# Mutating a nanobody against a winged helix-turn-helix protein

The target is a winged helix-turn-helix domain-containing protein from Enterobacteriaceae.

Target sequence: AKKKKKKPLELRELVVRVKNLLWRIDLARPTPQNASENCYMFSGYCLNVMNHTLEHNGEAIKLTRAEYELLLAFVTNPGKVLHRERLLRMLSARRVETPDLRTIDVLVRRLRHKITPELLVTQHGEGYFLASEVY

Starting nanobody, numbered sequentially along the chain: QVQLQESGGGLVQAGGSLRLSCAASGSISSFNPLTWYRQAPGKQREWVATMLRSGTVYYASSVEGRFTLSRDNAKNTVYLQMNSLKPEDTAVYYCNLIRRKRSYWGQGTQVTVSS

Structure prediction before any mutation:
């Protein structure tokens, strides 16, 4: 079976639903109020693409629009090293003001302060990736 | 509270092998992910390899093909098999295990690869 002719940008809600059907969801511990089909689940976090919020165990984590879009780029590309130039283009396509590559590094640092920092891995000279399964 | 202890480091000639161990004082089956980092003198800490609960393993490009990350849940131990070692692999190696939002670190073990 060919996996993954996914439509990453236009149909994020459909991707979440398809992912839930094709991949095992986290076995035991959905957050009680996040049974929504519109979340990306990773390492106990729930990123809700309908209301642009992040939660962990029911506890809300505030994200700026830029941080949300950066995290979304990672959760839609789990395990892939995303070069800073690619991240810049992805965020610019989402109308996030990103004037240069250093903006990506600042945003990654900010996001590391808001989630378990070791989940966002720097691969020297190449970029960043999310070290988590995503459901 | 889980305590982590790395071992297996030492001095080795280029081309040699070492196996690092990270022993936990309690069960490691609930941790996700499991990661090795290293830090050479005067440099920032560098990611080496990560294992997810699914069994998927990611490696830094500088070590892929030479290093193998594995786990033994019965022994509560994470391993890093390092083959074909190079002088640039010289560093203190740290294991890191994550459970929920908490990150646990070992004290590190020194690996020195002489040319």
């Amino acid at each position: 079976a060919k996996k993954k002719k996914k439509k990453p940008l236009e149909l994020r809600e459909l991707v979440v639903r398809v992912k839930n059907l094709l991949w095992r969801i986290d076995l035991a511990r959905p957050t009680p109020q996040n049974a929504s089909e519109n979340c990306y689940m990773f390492s106990g976090y729930c990123l809700n693409v309908m209301n642009h919020t992040l939660e962990h165990n029911g506890e809300a984590i505030k994200l700026t629009r830029a941080e949300y879009e950066l995290l979304l780029a990672f959760v839609t590309n789990p395990g892939k090293v995303l070069h800073r130039e690619r991240l810049l283009r992805m965020l610019s396509a989402r109308r996030v003001e990103t004037p240069d590559l250093r903006t990506i590094d600042v945003l990654v640092r900010r996001l590391r302060h808001k989630i378990t920092p070791e989940l966002l891995v720097t691969q020297h000279g190449e970029g960043y990736f999310l070290a988590s399964e995503v459901y | 509270q889980v305590q982590l202890q790395e071992s297996g480091g030492g001095l080795v000639q280029a081309g040699g092998s070492l196996r690092l161990s990270c022993a936990a004082s309690g069960s490691i089956s609930s941790f996700n992910p499991l990661t090795w980092y290293r830090q050479a003198p005067g440099k920032q800490r560098e990611w080496v390899a990560t294992m997810l609960r699914s069994g998927t393993v990611y490696y830094a490009s500088s070590v892929e093909g030479r290093f193998t990350l594995s786990r033994d849940n019965a022994k509560n131990t994470v391993y890093l098999q390092m083959n074909s070692l190079k002088p640039e692999d010289t560093a203190v190696y740290y294991c890191n295990l994550i459970r929920r939002k908490r990150s646990y670190w070992g004290q590190g073990t020194q690996v020195t690869v002489s040319s």

All structures and outcomes here are computed predictions, and none has been checked by experiment.

## 1. Thr50His + Ile98Phe

The Thr50His + Ile98Phe variant and its parent sequence, the starting nanobody, bind about equally: true or false?

False; the variant is predicted to bind far worse. In the parent, Ile98 in CDR3 rests against target Thr116, Glu118 and Leu119, while Thr50 in CDR2 only grazes target Ala131. The variant cannot be placed reliably on the target. The larger rings may crowd the interface, but neither mutation can be blamed individually.

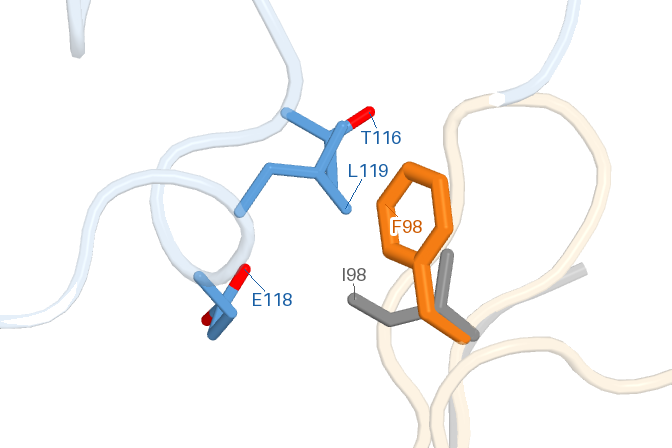
Ile98Phe near target Thr116, Glu118 and Leu119, with the variant laid onto the parent's pose, the old side chain gray, the new one orange and target residues blue. In every panel, a dashed line is a polar contact in that particular model; the text goes by what most predictions agree on, which may be fewer bonds.

## 2. Ser103Asn

I'm considering ordering Ser103Asn. Does it bind better or worse than the parent sequence?

Worse; predicted binding drops sharply. Ser103 in CDR3 hydrogen-bonds to target Glu118, and with asparagine no dependable binding mode emerges. Asparagine can also donate hydrogen bonds, but its longer amide may not fit where the small hydroxyl meets the carboxylate.

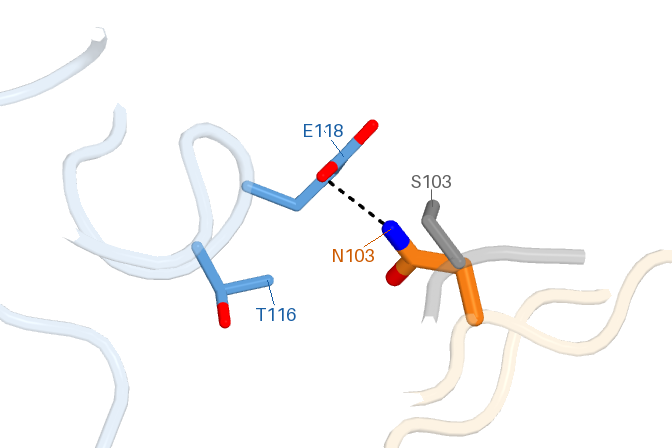
Ser103Asn beside target Thr116 and Glu118.

## 3. Tyr58Val

How should Tyr58Val rank against the parent sequence?

Below it in predicted binding. Tyr58 in CDR2 lies against target Gly79 and Phe129, whereas the variant's placement is uncertain. A short, branched valine probably cannot cover the surface that a flat aromatic ring does.

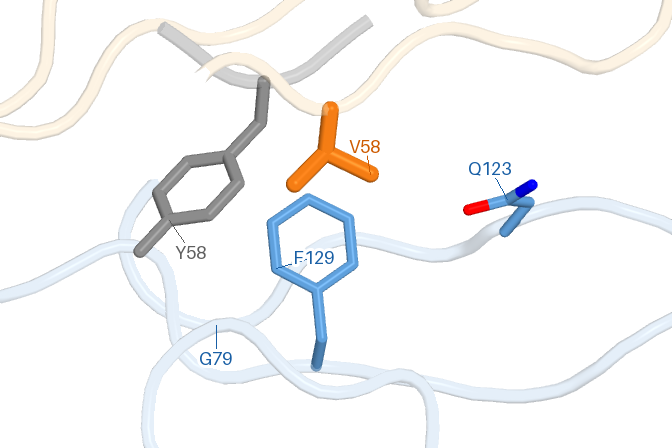
Tyr58Val with target Gly79, Gln123 and Phe129.

## 4. Asn32Ile + Tyr58Ala

What's the binding outcome of Asn32Ile + Tyr58Ala?

A large predicted reduction, with no trustworthy pose. Isoleucine's side chain cannot make the hydrogen bond from Asn32 in CDR1 to target Glu133, and alanine removes the ring that covers target Gly79 and Phe129. Tyr58Val suggests that losing the ring contributes, but each mutation's share is unknown.

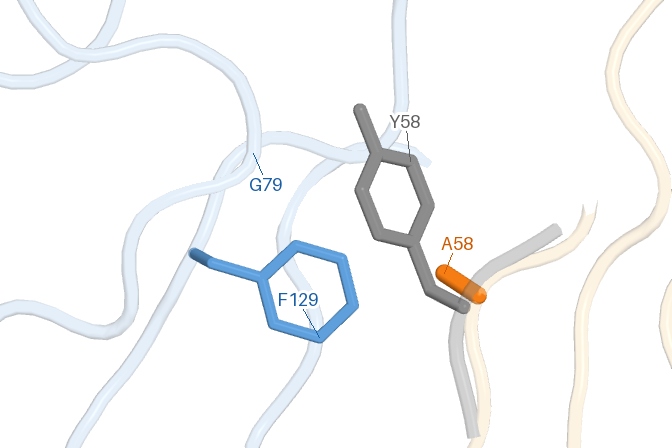
Tyr58Ala near target Gly79 and Phe129, with the variant laid onto the parent's pose.

## 5. Arg100Gly

Does Arg100Gly bind the target more tightly than the parent sequence?

Yes, it is predicted to bind much more tightly, and it becomes the new parent. Arg100 in CDR3 only brushes target His56, whereas Gly100 forms a backbone hydrogen bond to target Thr116. Shedding a bulky, little-used side chain and gaining glycine's flexibility plausibly lets the loop settle against the target.

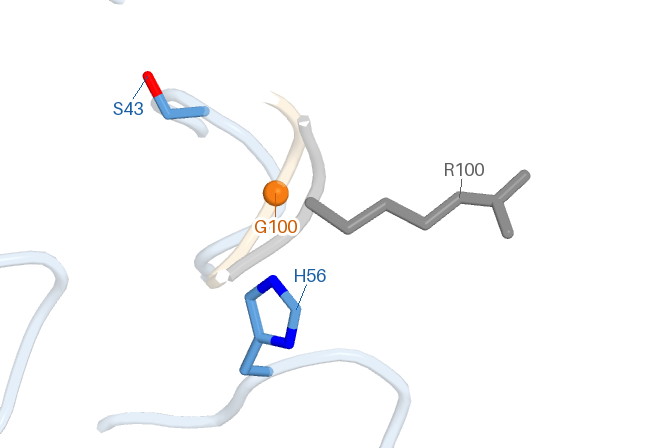
Arg100Gly with target Ser43 and His56.

## 6. Asn32Asp + Ile98Ser + Lys101Arg

True or false: Asn32Asp + Ile98Ser + Lys101Arg binds about as well as the parent sequence?

False; it is predicted to bind better, and all three mutations are carried forward. Ser98 replaces isoleucine's packing against target Thr116 and Glu118 with a hydrogen bond to Glu118, a natural pairing of hydroxyl and carboxylate. CDR3 position 101 shifts from target Tyr45 and His56 to Lys114 and Ile115. Asp32 gives up asparagine's bond to target Glu133 and only skims Ser43 and Thr116.

Elsewhere, binder Pro33 and Tyr37 come against target Glu118, and binder Thr56 hydrogen-bonds to target Glu133. Binder Arg53 and Ser54 lose their backbone bonds to that glutamate, and binder Trp47 leaves target Gln123. The closer fit around Glu118 may outweigh these losses, though no single mutation can take the credit.

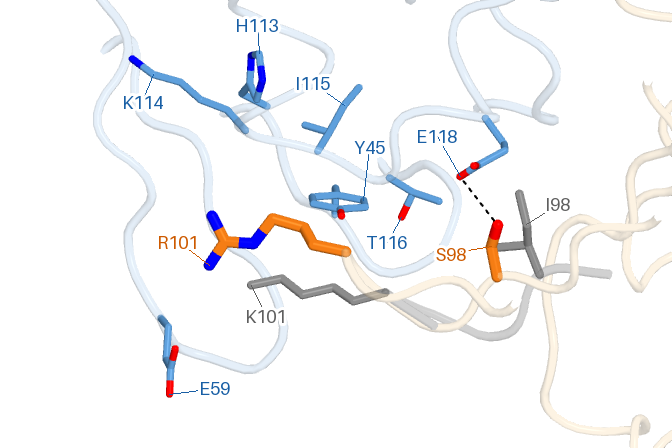
Lys101Arg and Ile98Ser among target residues including Tyr45, Lys114, Ile115, Thr116 and Glu118.

## 7. Ser30Asn

Before I order Ser30Asn, should I expect better or worse binding than from the parent sequence?

Neither; predicted binding is about the same, and the parent stays. This CDR1 position makes no lasting target contact as serine or asparagine, which probably explains why the swap matters so little.

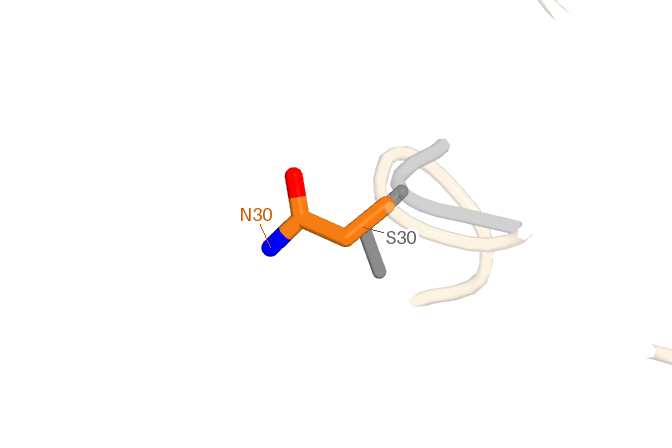
Ser30Asn, with no target residue close enough to draw.

## 8. Leu52Arg

Where does Leu52Arg rank relative to the parent sequence?

Far below it in predicted binding. Leu52 in CDR2 nestles against target Ala131, Ser132 and Glu133. The variant adopts a different pose, in which Arg52 hydrogen-bonds to the backbone of target Cys39 and Tyr135 and touches Met41 and Tyr135. A long, charged side chain seems ill suited to leucine's place, even with a glutamate nearby.

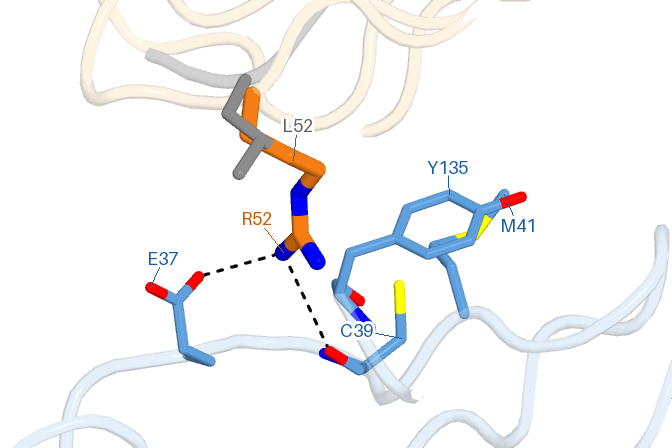
Leu52Arg with target Glu37, Cys39, Met41 and Tyr135, the parent laid onto the new pose.

## 9. Ser54Pro + Tyr58Phe + Asn96Asp

What does Ser54Pro + Tyr58Phe + Asn96Asp do to binding?

It greatly reduces predicted binding. In the parent, Ser54 in CDR2 hydrogen-bonds to target Glu133, Asn96 in CDR3 does so to target Glu118, and binder Tyr58 covers target Phe129 and Ala131. The variant docks elsewhere: its Pro54 meets target Arg94 and Arg95, its Phe58 meets Pro8, Leu11, Arg12 and Ala93, and its Asp96 forms a salt bridge with Lys19.

Proline removes a hydrogen-bond donor, and aspartate would put a negative charge beside target Glu118. Either could disfavor the original site, but this variant does not separate the three mutations.

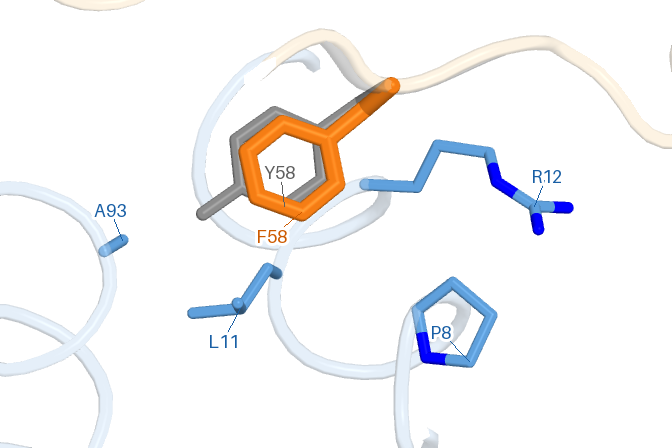
Tyr58Phe with target Pro8, Leu11, Arg12 and Ala93, the parent laid onto the new pose.

## 10. Gly100Val + Arg101Phe

Is Gly100Val + Arg101Phe a tighter binder than the parent sequence?

No; modelled binding is much weaker. Val100 leans on target Tyr45 and His56 but lacks glycine's backbone bond to Thr116. Phe101 loses arginine's contacts with target Lys114 and Ile115 and finds no stable replacement, while binder Leu52 slips off target Glu133. Branched valine may restrict the loop's shape, although both mutations could contribute.

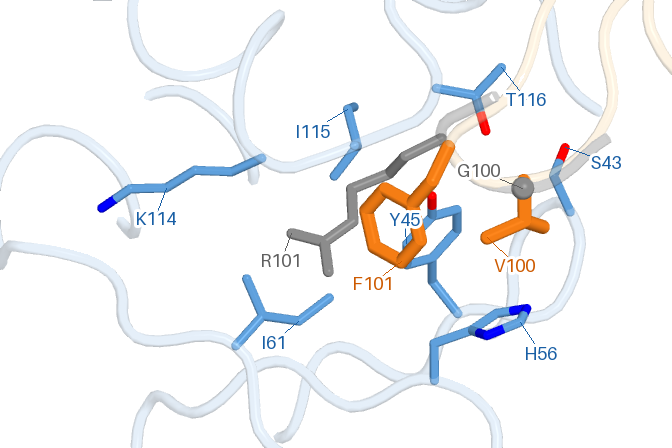
Gly100Val and Arg101Phe among target residues including Tyr45, His56, Lys114, Ile115 and Thr116.

## 11. Ser98Arg

Ser98Arg and the parent sequence bind about equally: true or false?

False; the variant is predicted to bind far worse. Ser98 hydrogen-bonds to target Glu118, and although arginine could in principle form a salt bridge there, no convincing complex results. The position probably has too little room for it, which would also fit the earlier variant containing Phe98.

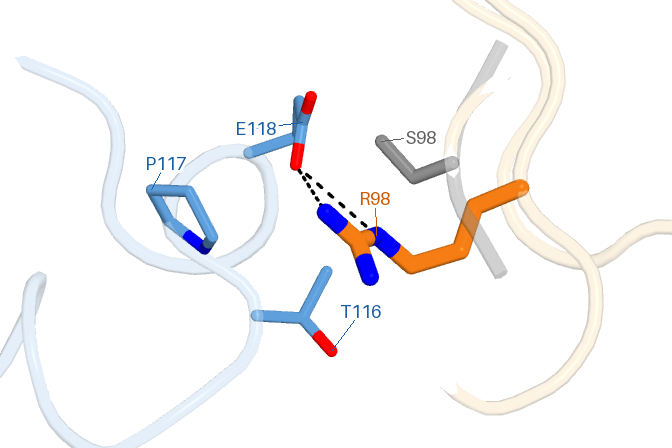
Ser98Arg beside target Thr116, Pro117 and Glu118.

## 12. Ser30Asn + Pro33Leu

If I order Ser30Asn + Pro33Leu, will it bind better or worse than the parent sequence?

Better; predicted binding improves, and both mutations join the parent. Asn30 still has no persistent target contact, and Leu33 in CDR1 sits against target Glu118 and Leu119, as proline does. Binder Ser61 gains hydrogen bonds to target Gln123 and Glu126, while binder Arg101 gains one to the backbone of target Arg112 and leaves Lys114.

Since Ser30Asn alone changes little, Pro33Leu is the likelier cause, though it is not tried separately. Leucine may fill the space beside target Leu119 better, or free the loop from proline's constraint.

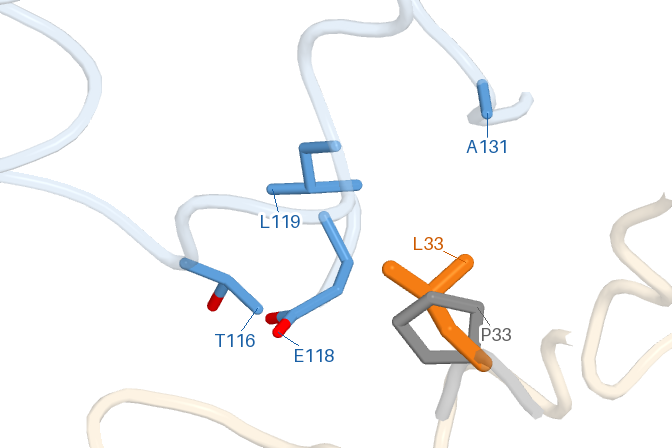
Pro33Leu with target Thr116, Glu118, Leu119 and Ala131.

## 13. Tyr58Phe

How does Tyr58Phe alone rank against the parent sequence?

Level with it in predicted binding, so tyrosine stays. Both rings contact target Gly79, Phe129 and Ala131. Together with Tyr58Val, this suggests that the ring matters and the hydroxyl is dispensable. It also points to Ser54Pro, Asn96Asp or both as the trouble in variant 9, although that had a different parent.

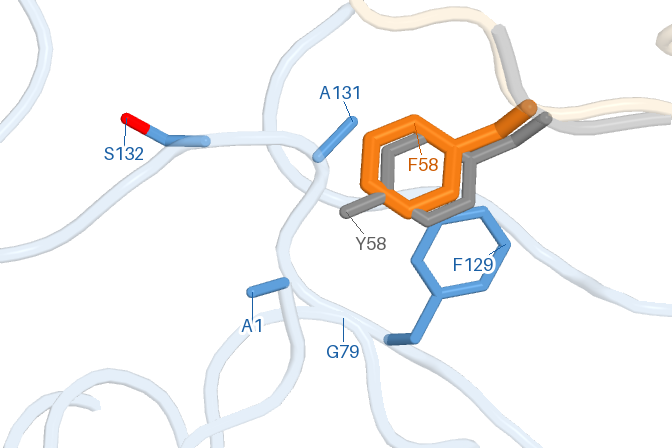
Tyr58Phe among target residues including Gly79, Phe129 and Ala131.

## 14. Thr56Asn + Tyr59Phe

What's the effect of Thr56Asn + Tyr59Phe on binding?

No meaningful predicted shift, and neither CDR2 mutation is kept. Thr56's hydrogen bond to target Glu133 fades to a glancing contact with asparagine. Binder position 59 hardly reaches target Gln123 with either ring, and binder Asp32 gains contact with target Ser43. The Thr56 bond appears expendable, or its loss is offset.

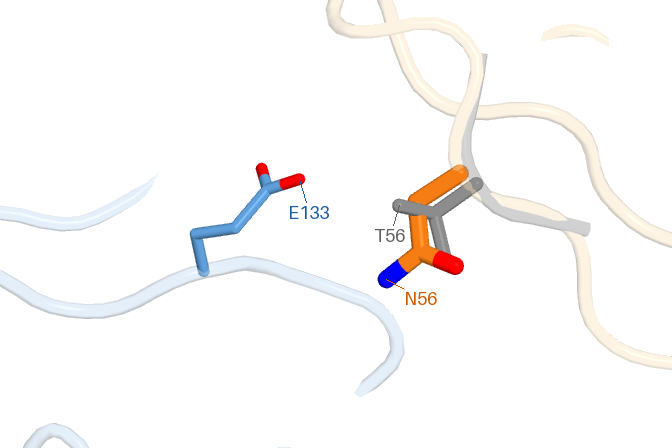
Thr56Asn beside target Glu133.

## 15. Arg101Phe

Does Arg101Phe alone bind more tightly than the parent sequence?

No; predicted binding is weaker. Arg101 hydrogen-bonds to the backbone of target Arg112, His113 and Ile115, at the end of a helix. Phe101 lies against target His113, Lys114, Ile115 and Pro117, but its ring cannot make those bonds. Binder Asn96 also loses its hold on target Glu118. Nonpolar contact apparently does not replace arginine's polar grip.

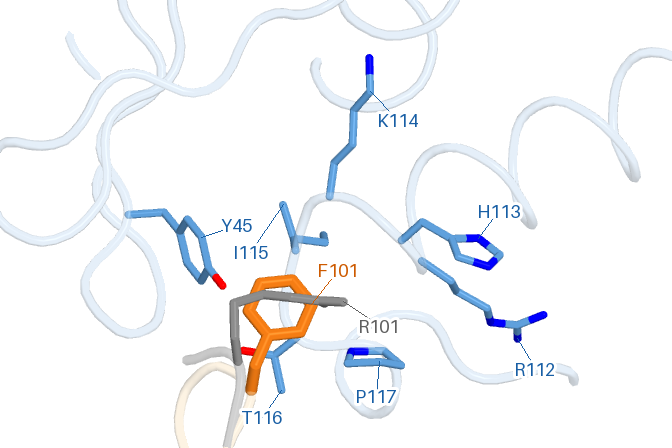
Arg101Phe among target residues including Arg112, His113, Lys114, Ile115 and Pro117.

## The resulting design

Variant 12 is the best overall and is predicted to bind far better than the start. It carries Ser30Asn + Asn32Asp + Pro33Leu + Ile98Ser + Arg100Gly + Lys101Arg, and its interface is modelled with confidence.

Final sequence: QVQLQESGGGLVQAGGSLRLSCAASGSISNFDLLTWYRQAPGKQREWVATMLRSGTVYYASSVEGRFTLSRDNAKNTVYLQMNSLKPEDTAVYYCNLSRGRRSYWGQGTQVTVSS

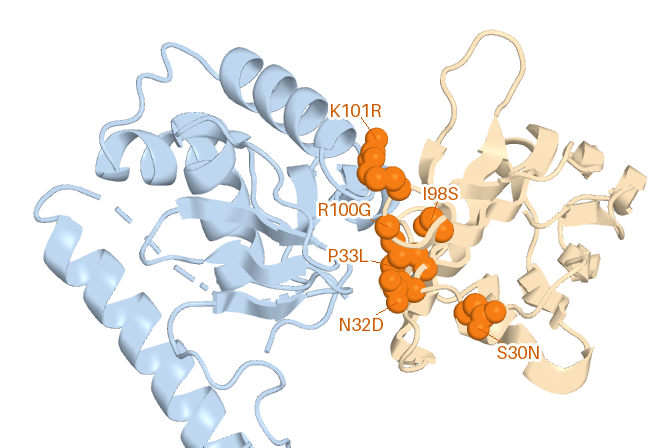
The final complex, with the target pale blue, the binder pale orange and side chains that differ from the start as orange spheres.

## What does this target want from a binder?

The predictions favor compact, neutral hydrogen-bond donors around target Glu118: binder Asn96, Ser98 and Ser103, with Leu33 and framework Tyr37 packed alongside. They also favor glycine at binder position 100, whose backbone reaches target Thr116, and arginine at 101, whose positive, hydrogen-donating tip suits the carbonyls at a helix end.

Around target Phe129, they favor an aromatic ring at binder position 58, either tyrosine or phenylalanine, while framework Trp47 covers target Val121 and Phe129. Binder Leu52 supplies nonpolar contact with target Ala131 and Ser132. Small polar residues complete the interface, with binder Ser54 and the seemingly replaceable Thr56 bonding to target Glu133, and binder Ser61 to target Gln123 and Glu126.

In the binder, the predictions disfavor arginine at 52, 98 or 100, asparagine at 103, phenylalanine at 101 and loss of the ring at 58. Pro54, Asp96 and Val100 are suspect, but appear only alongside other mutations. Near this target's glutamates, fit seems to matter more than opposite charge.